# Reshaping a minibinder against an invasion associated locus B protein

The target is an invasion associated locus B family protein from Rhodobacterales, and the binder is an 86-residue miniprotein.

Target: MLGLLLPQPARAEFTLIDRLGAWLFYTQRGVGASYAACQVVSCVDGTCGTGRGGRTQFSLYDARDGRGIFPEFIAPRRVPPGGLAKLNIAGREFVMKNTFPSPQFYLQVEDVSDAKAVLNRLVALERADRNAKFTVVDPFGTRFEFAARGVTGSLDRMVRRCTPRS

Starting binder: MEVIDVELFIRKIYKLKGGVAFIVNVVVDTDKEIRQFSVYLEKPPDDPNKNIDIDELREKIIEVVKKNIKNPEEVLHKVEENLKEL

Predicted structure:
């Protein structure tokens, strides 16, 4: 690494910029296209917190890496590598996994086709019933409910806000 | 501001040009608000099995926290506790 190597810009803080039903919309300030991020977060019972007792959340995240929007779950405690959670949306089940080689809270849908199917099914769920819920069962058997209300508008907003302006 | 907790959440990213990177979300829970920051780390291109570089992660988190948090010492202490678990 020679003297012209510039450090990658530090990631800016995520800023809450909107709330749509049960979903909190965040963007990351002032970053290049490849690593600027947007996310929308659905919290249990309308409450989002951090810390050991309050951090369980379901999110839709776009790293703007060309792969699209991916569902993620933050478990209430660290999950071993390869640990699986089951996402259920209107009776269809999807797998979410800890893809990091150490225990951590973050479980992701890895497959692009599954991620797209999750998004489509969430939109269909809200269209059928604005008050509908969906669930994640974590690797330890604990069941968490999330509200679908606002997901369609949130996804639409992600497309508008997280797409680079031409 | 009183810091209640700090957690690190690690995202694995498959880059369009090939290779793997990590986006680490630093979530700071305080008595007044929740603050979230992210840092970016790349794995070396030809080693899919290497873990995240903890020293680089520490340096990047320190930089982001110091730039954005007025009294960073308590946050950085809790960050170090989290880094030991990785």
């Amino acid at each position: 690494m020679l003297g012209l190597l510039l450090p990658q810009p530090a990631r800016a803080e995520f800023t809450l910029i909107d709330r749509l039903g049960a979903w909190l919309f965040y963007t990351q300030r002032g970053v290049g296209a490849s690593y600027a991020a947007c996310q929308v977060v659905s919290c249990v019972d309308g409450t989002c917190g951090t810390g050991r007792g309050g951090r369980t959340q379901f999110s839709l995240y776009d790293a703007r890496d060309g792969r699209g929007i991916f569902p993620e779950f933050i478990a209430p405690r660290r999950v071993p590598p390869g640990g699986l959670a089951k996402l259920n949306i209107a009776g269809r089940e999807f797998v979410m996994k800890n893809t990091f080689p150490s225990p951590q809270f973050y479980l992701q849908v890895e497959d692009v086709s599954d991620a797209k199917a999750v998004l489509n099914r969430l939109v269909a769920l809200e269209r059928a019933d604005r008050n509908a819920k969906f669930t994640v069962v974590d690797p330890f058997g604990t069941r968490f409910e999330f509200a679908a209300r606002g997901v369609t508008g949130s996804l639409d907003r992600m497309v508008r806000r997280c797409t680079p302006r031409s | 501001m009183e810091v209640i907790d700090v957690e690190l959440f690690i995202r694995k990213i498959y880059k369009l040009k090939g290779g793997v990177a990590f986006i680490v979300n630093v979530v700071v829970d305080t008595d007044k608000e929740i603050r979230q920051f992210s840092v970016y780390l790349e794995k070396p291109p030809d080693d899919p099995n290497k873990n995240i570089d903890i020293d680089e992660l520490r340096e990047k988190i320190i930089e982001v926290v110091k730039k954005n948090i007025k009294n960073p010492e308590e946050v950085l202490h809790k960050v170090e506790e989290n880094l030991k678990e990785l």

All structures and binding changes here are computed predictions, not experimental observations.

The binder meets the target mainly through its strands. On strand 1, its R11 forms a salt bridge with target E72 beside Y61 and Y106, while on strand 3 its Q36 pairs backbones with target F14. Binder I10, F22, I52 and L86 gather around F100 on a target loop.

## 1. E85→R + L86→A

This design ranks lower than the start, which remains the parent. Binder E85 has no steady partner, but L86 rests against target F100. Alanine probably covers that ring poorly, though the new pose is too uncertain to tell.

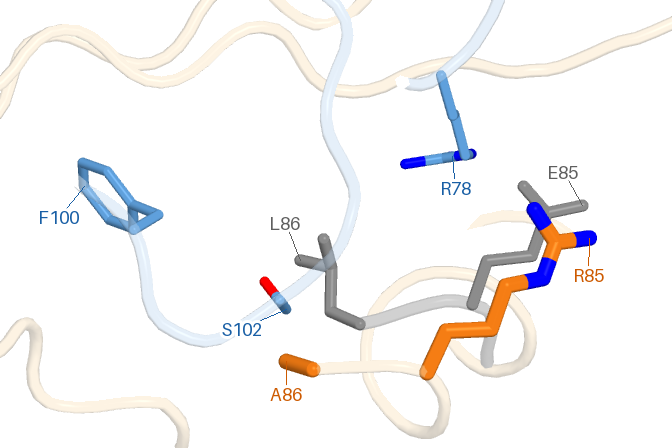
E85→R + L86→A near target R78, F100 and S102, with old side chains gray, new ones orange and target residues blue. Dashes in these pictures mark polar contacts in a single prediction; the text counts only contacts that most of the models share.

## 2. I23→G + E85→V

Predicted affinity is essentially unchanged, and the parent stays. Glycine gives up a glancing contact from strand 2 to target Y61 and A63, while valine on helix 2 just reaches target R78. Polar contacts come and go elsewhere, perhaps cancelling out.

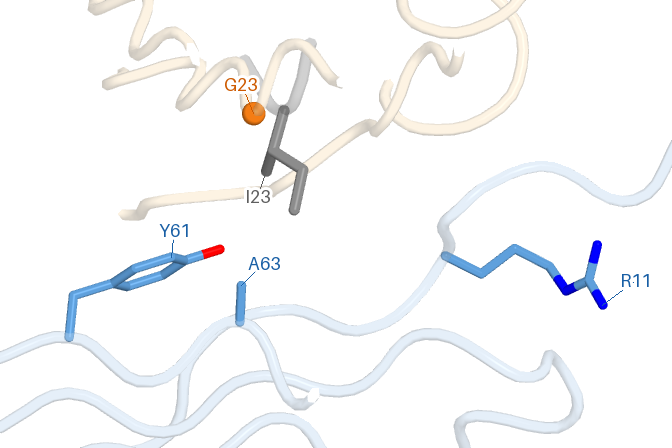
I23→G beside target R11, Y61 and A63.

## 3. Y14→M + L16→T + I23→N + E42→D

The modelled interface improves, making this the parent. Binder N23 hydrogen-bonds to target Y61, which isoleucine only grazes; an amide suits a tyrosine hydroxyl. The binder's M14 backbone bonds to target R67, and residue 16 moves from target G66 to R67. Position 42 stays unengaged, while binder D5 gains a salt bridge to target R55. No single mutation can take the credit.

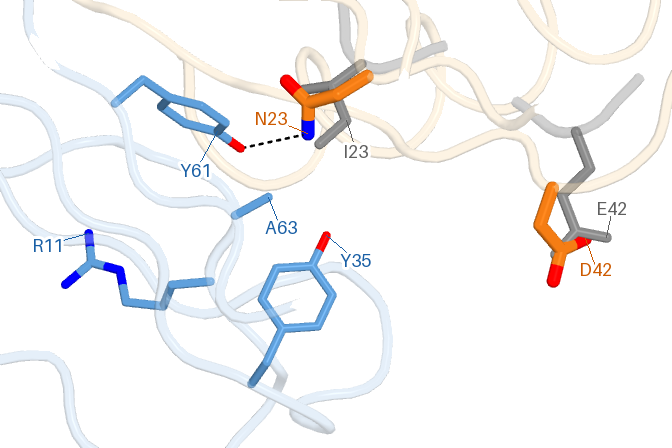
I23→N + E42→D with target Y35, Y61 and A63.

## 4. E7→D + I13→R + I52→H + L86→I

This design is expected to be a weaker binder, and it cannot be placed reliably. In the parent, E7 lies against target R55 and F105 and pairs with R78, I13 skims target D65 and R67, and I52 and L86 flank target F100. A shorter acid or a more polar rim around F100 could each be costly.

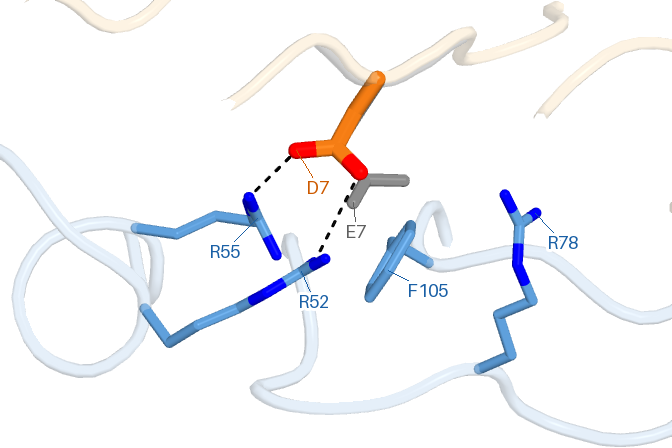
E7→D among target R52, R55, R78 and F105.

## 5. N25→D + D29→F

Predicted affinity is higher, and both strand 2 mutations carry forward. Binder position 25 brushes target F14 before and after. Position 29 trades target T50 for R55, and an aromatic ring is a good neighbour for arginine. That may explain the gain, although the mutations are not separated.

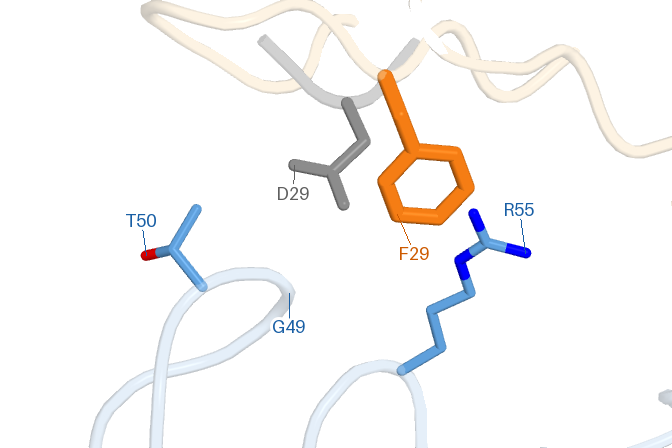
D29→F with target G49, T50 and R55.

## 6. L8→I + L86→E

The pair ranks far lower than the parent and yields no dependable pose. Binder L8 hardly reaches target Q104, whereas L86 leans on target F100 and bonds to S102 through its backbone. A carboxylate is plausibly a poor fit beside that ring.

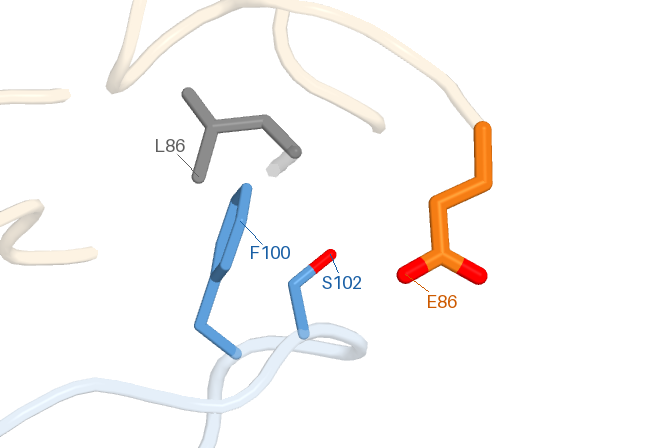
L86→E laid onto the parent's pose, near target F100 and S102.

## 7. I10→E + E63→K

Here the modelled interface deteriorates sharply. Binder residue 10 still contacts target F100 but loses its backbone hydrogen bond to Q104. On helix 1, residue 63 leaves target P9, and binder L86 loses its bond to target S102. Charge in the nonpolar cluster is again a suspect.

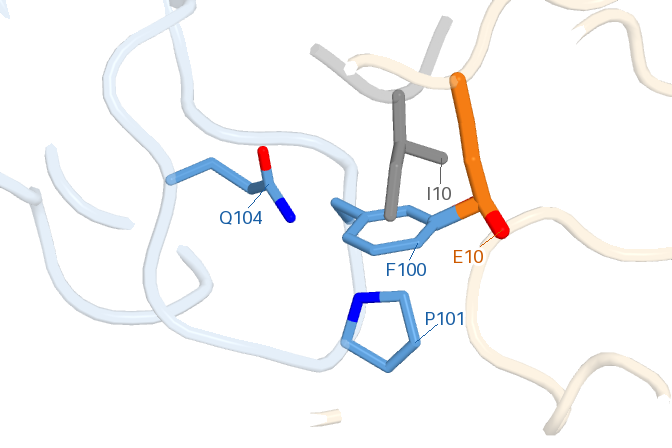
I10→E beside target F100, P101 and Q104.

## 8. D5→R + R11→I + D25→V + E85→Q

Predicted affinity is far lower, with the binder's placement unresolved. The parent's D25 and E85 make only marginal contact, but its D5 and R11 form salt bridges with target R55 and E72. Reversing one charge and removing the other would forfeit both.

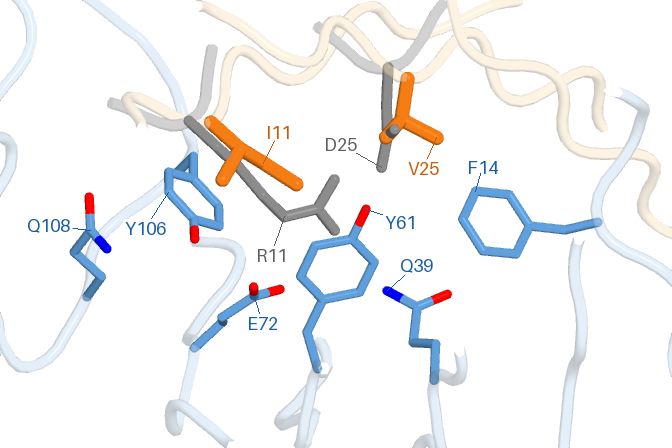
R11→I + D25→V with target F14, Y61, E72 and Y106.

## 9. L8→S + R11→K + T16→S + D25→M

A much weaker binder is expected, and no clear pose emerges. The parent's L8, T16 and D25 only skim the target. Lysine keeps the charge of binder R11, but may miss the flat guanidinium's fit among target Y61, E72 and Y106. Serine at position 8 could also unsettle the fold.

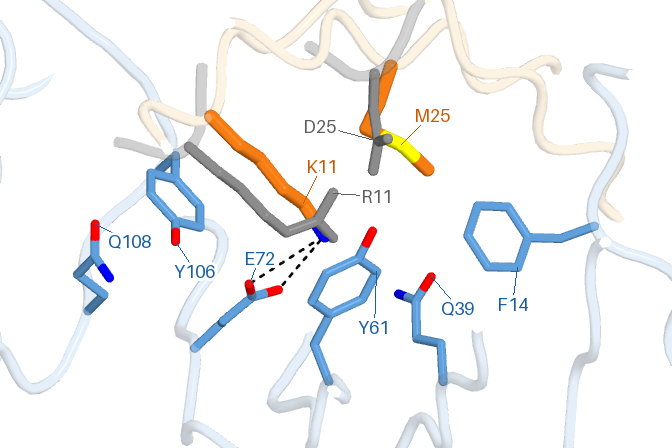
R11→K + D25→M with target F14, Y61, E72 and Y106.

## 10. E7→Y + R35→I + F37→S + N51→K

This combination ranks far lower. It removes the charges pairing binder E7 with target R55 and binder R35 with target E13. It also replaces F37 and N51, which rest on target E13 and P101. Lost charge pairing is a reasonable guess, without a trustworthy pose to check.

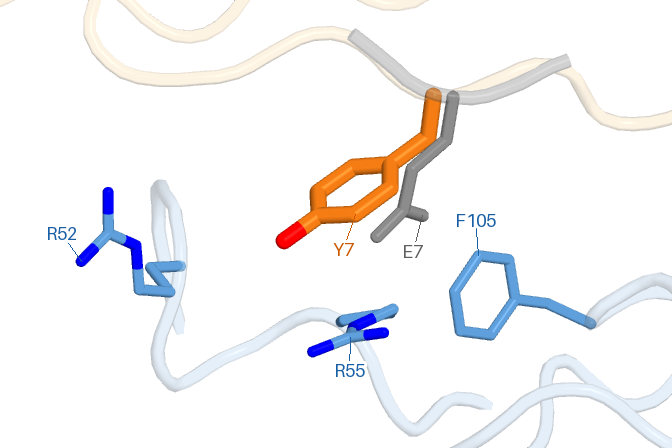
E7→Y near target R52, R55 and F105.

## 11. F9→M + R11→Y

The modelled interface deteriorates badly, leaving the pose uncertain. In the parent, F9 sits against target I74, F105 and Y106. Methionine remains nonpolar, but tyrosine cannot replace binder R11's salt bridge to target E72, which seems the likelier loss.

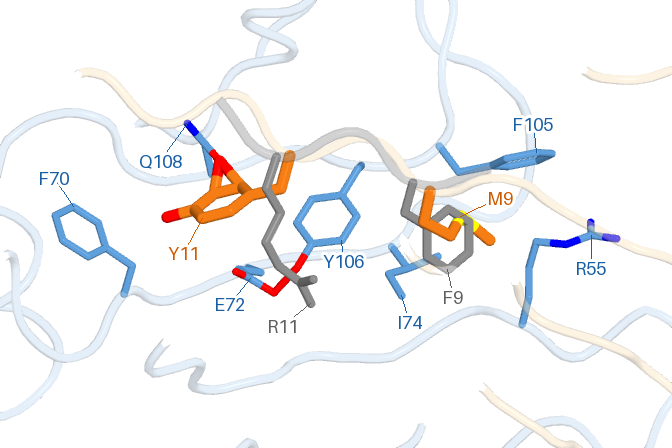
F9→M + R11→Y among target E72, I74, F105 and Y106.

## 12. L8→A + F22→L

Predicted affinity is much lower. Binder residue 22 loses target F100, and residue 8 its faint contact with Q104. The pose shifts: binder I52 also leaves F100, binder M14 loses its bond to target R67, and binder K12 approaches that like-charged arginine. The larger side chains may help hold the sheet in position.

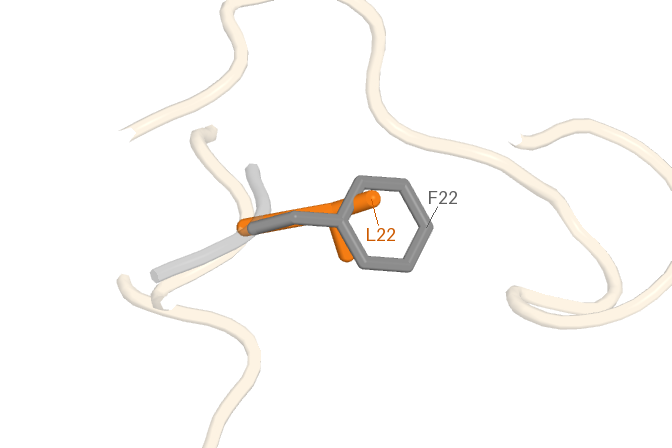
F22→L with the parent laid onto the new pose and no target residue near enough to draw.

## 13. I10→F + D25→R + S38→I + N51→F

The design ranks lower. Binder F10 keeps isoleucine's contacts, R25 pairs with target E72, and F51 reaches target F100 as well as P101. Binder I38 swaps a hydrogen bond to target Q28 for packing and a backbone bond to A12. Backbone bonds to target R67 and S102 disappear, but with so much gained, the contacts do not readily explain the result.

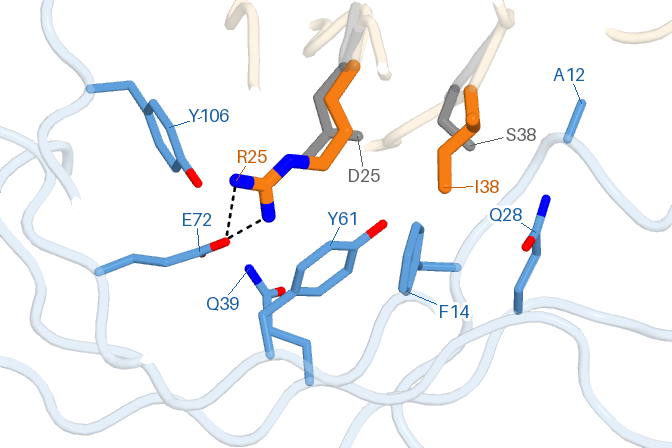
S38→I + D25→R with target A12, F14, Q28 and E72.

## 14. E7→Y + F9→Y + R11→Q + N82→S

This is expected to be a far weaker binder, and its position is undetermined. Neutral residues at 7 and 11 cannot keep the salt bridges to target R55 and E72, a likely penalty. Binder Y9 adds a hydroxyl to a packed ring, and S82 may be too short to bond to target R78.

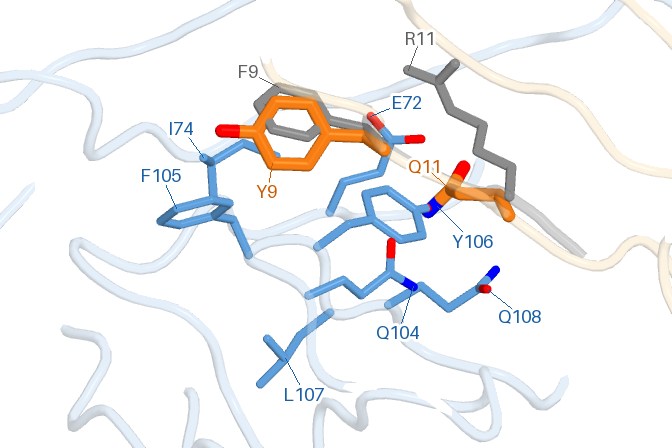
F9→Y + R11→Q laid onto the parent's pose, near target E72, I74, F105 and Y106.

## 15. F9→G + E85→F

The design ranks higher and becomes the parent. Glycine surrenders the packing against target I74, F105 and Y106, only grazing Q104 and Y106, and bonds from binder D5 and M14 drop out. However, binder D25 now hydrogen-bonds to target Y106, and F85 lies against target R78, where glutamate merely brushes S102. Removing one ring may let strand 2 approach while the other adds an aromatic–arginine contact; neither effect is isolated.

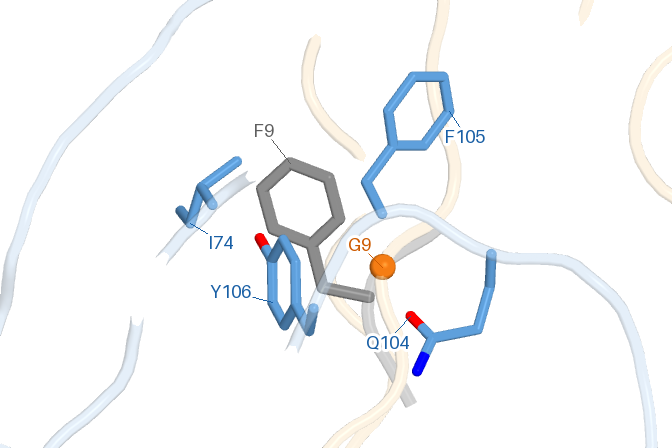
F9→G beside target I74, Q104, F105 and Y106.

## 16. N23→R + F85→W

Predicted affinity is far lower, so the parent stands. Binder W85 still rests on target R78, while R23 abandons the hydrogen bond to target Y61, bonding to Q39 and touching F14 instead. Arginine may be too long for this site, though tryptophan's bulk could contribute.

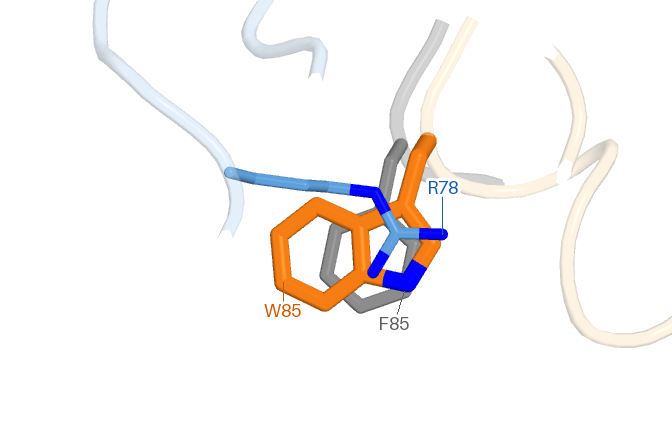
F85→W against target R78.

## What the target wants

Design 15 is the best overall, ranking far higher than the start with a confidently modelled interface. It carries F9→G + Y14→M + L16→T + I23→N + N25→D + D29→F + E42→D + E85→F.

Final binder: MEVIDVELGIRKIMKTKGGVAFNVDVVVFTDKEIRQFSVYLDKPPDDPNKNIDIDELREKIIEVVKKNIKNPEEVLHKVEENLKFL

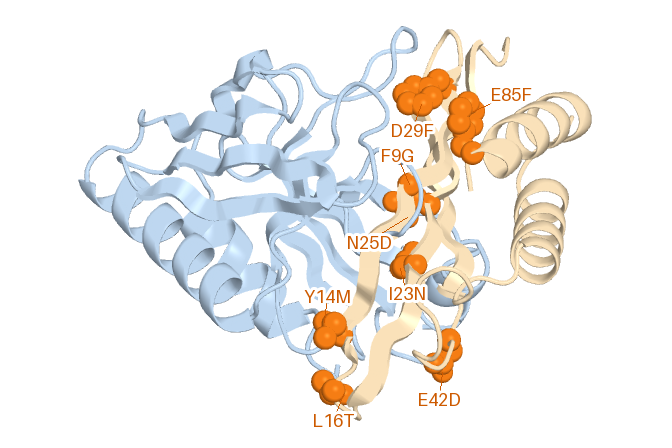
The final complex, with the target pale blue, the binder pale orange and mutated side chains as orange spheres.

The predictions favor a nonpolar cluster of binder I10, F22, I52 and L86 around target F100, and arginine at binder position 11 facing target E72. Short polar residues at 23 and 25 suit target Y61 and Y106, and phenylalanines at 29 and 85 suit target R55 and R78. On strand 3, the best design keeps R35, Q36 and S38 against target E13, F14 and Q28. Binder position 9 need not be large.

They disfavor acidic or smaller side chains around target F100, replacing binder R11, and removing charged partners for several target residues at once. Since every design combines mutations, these preferences remain inferences.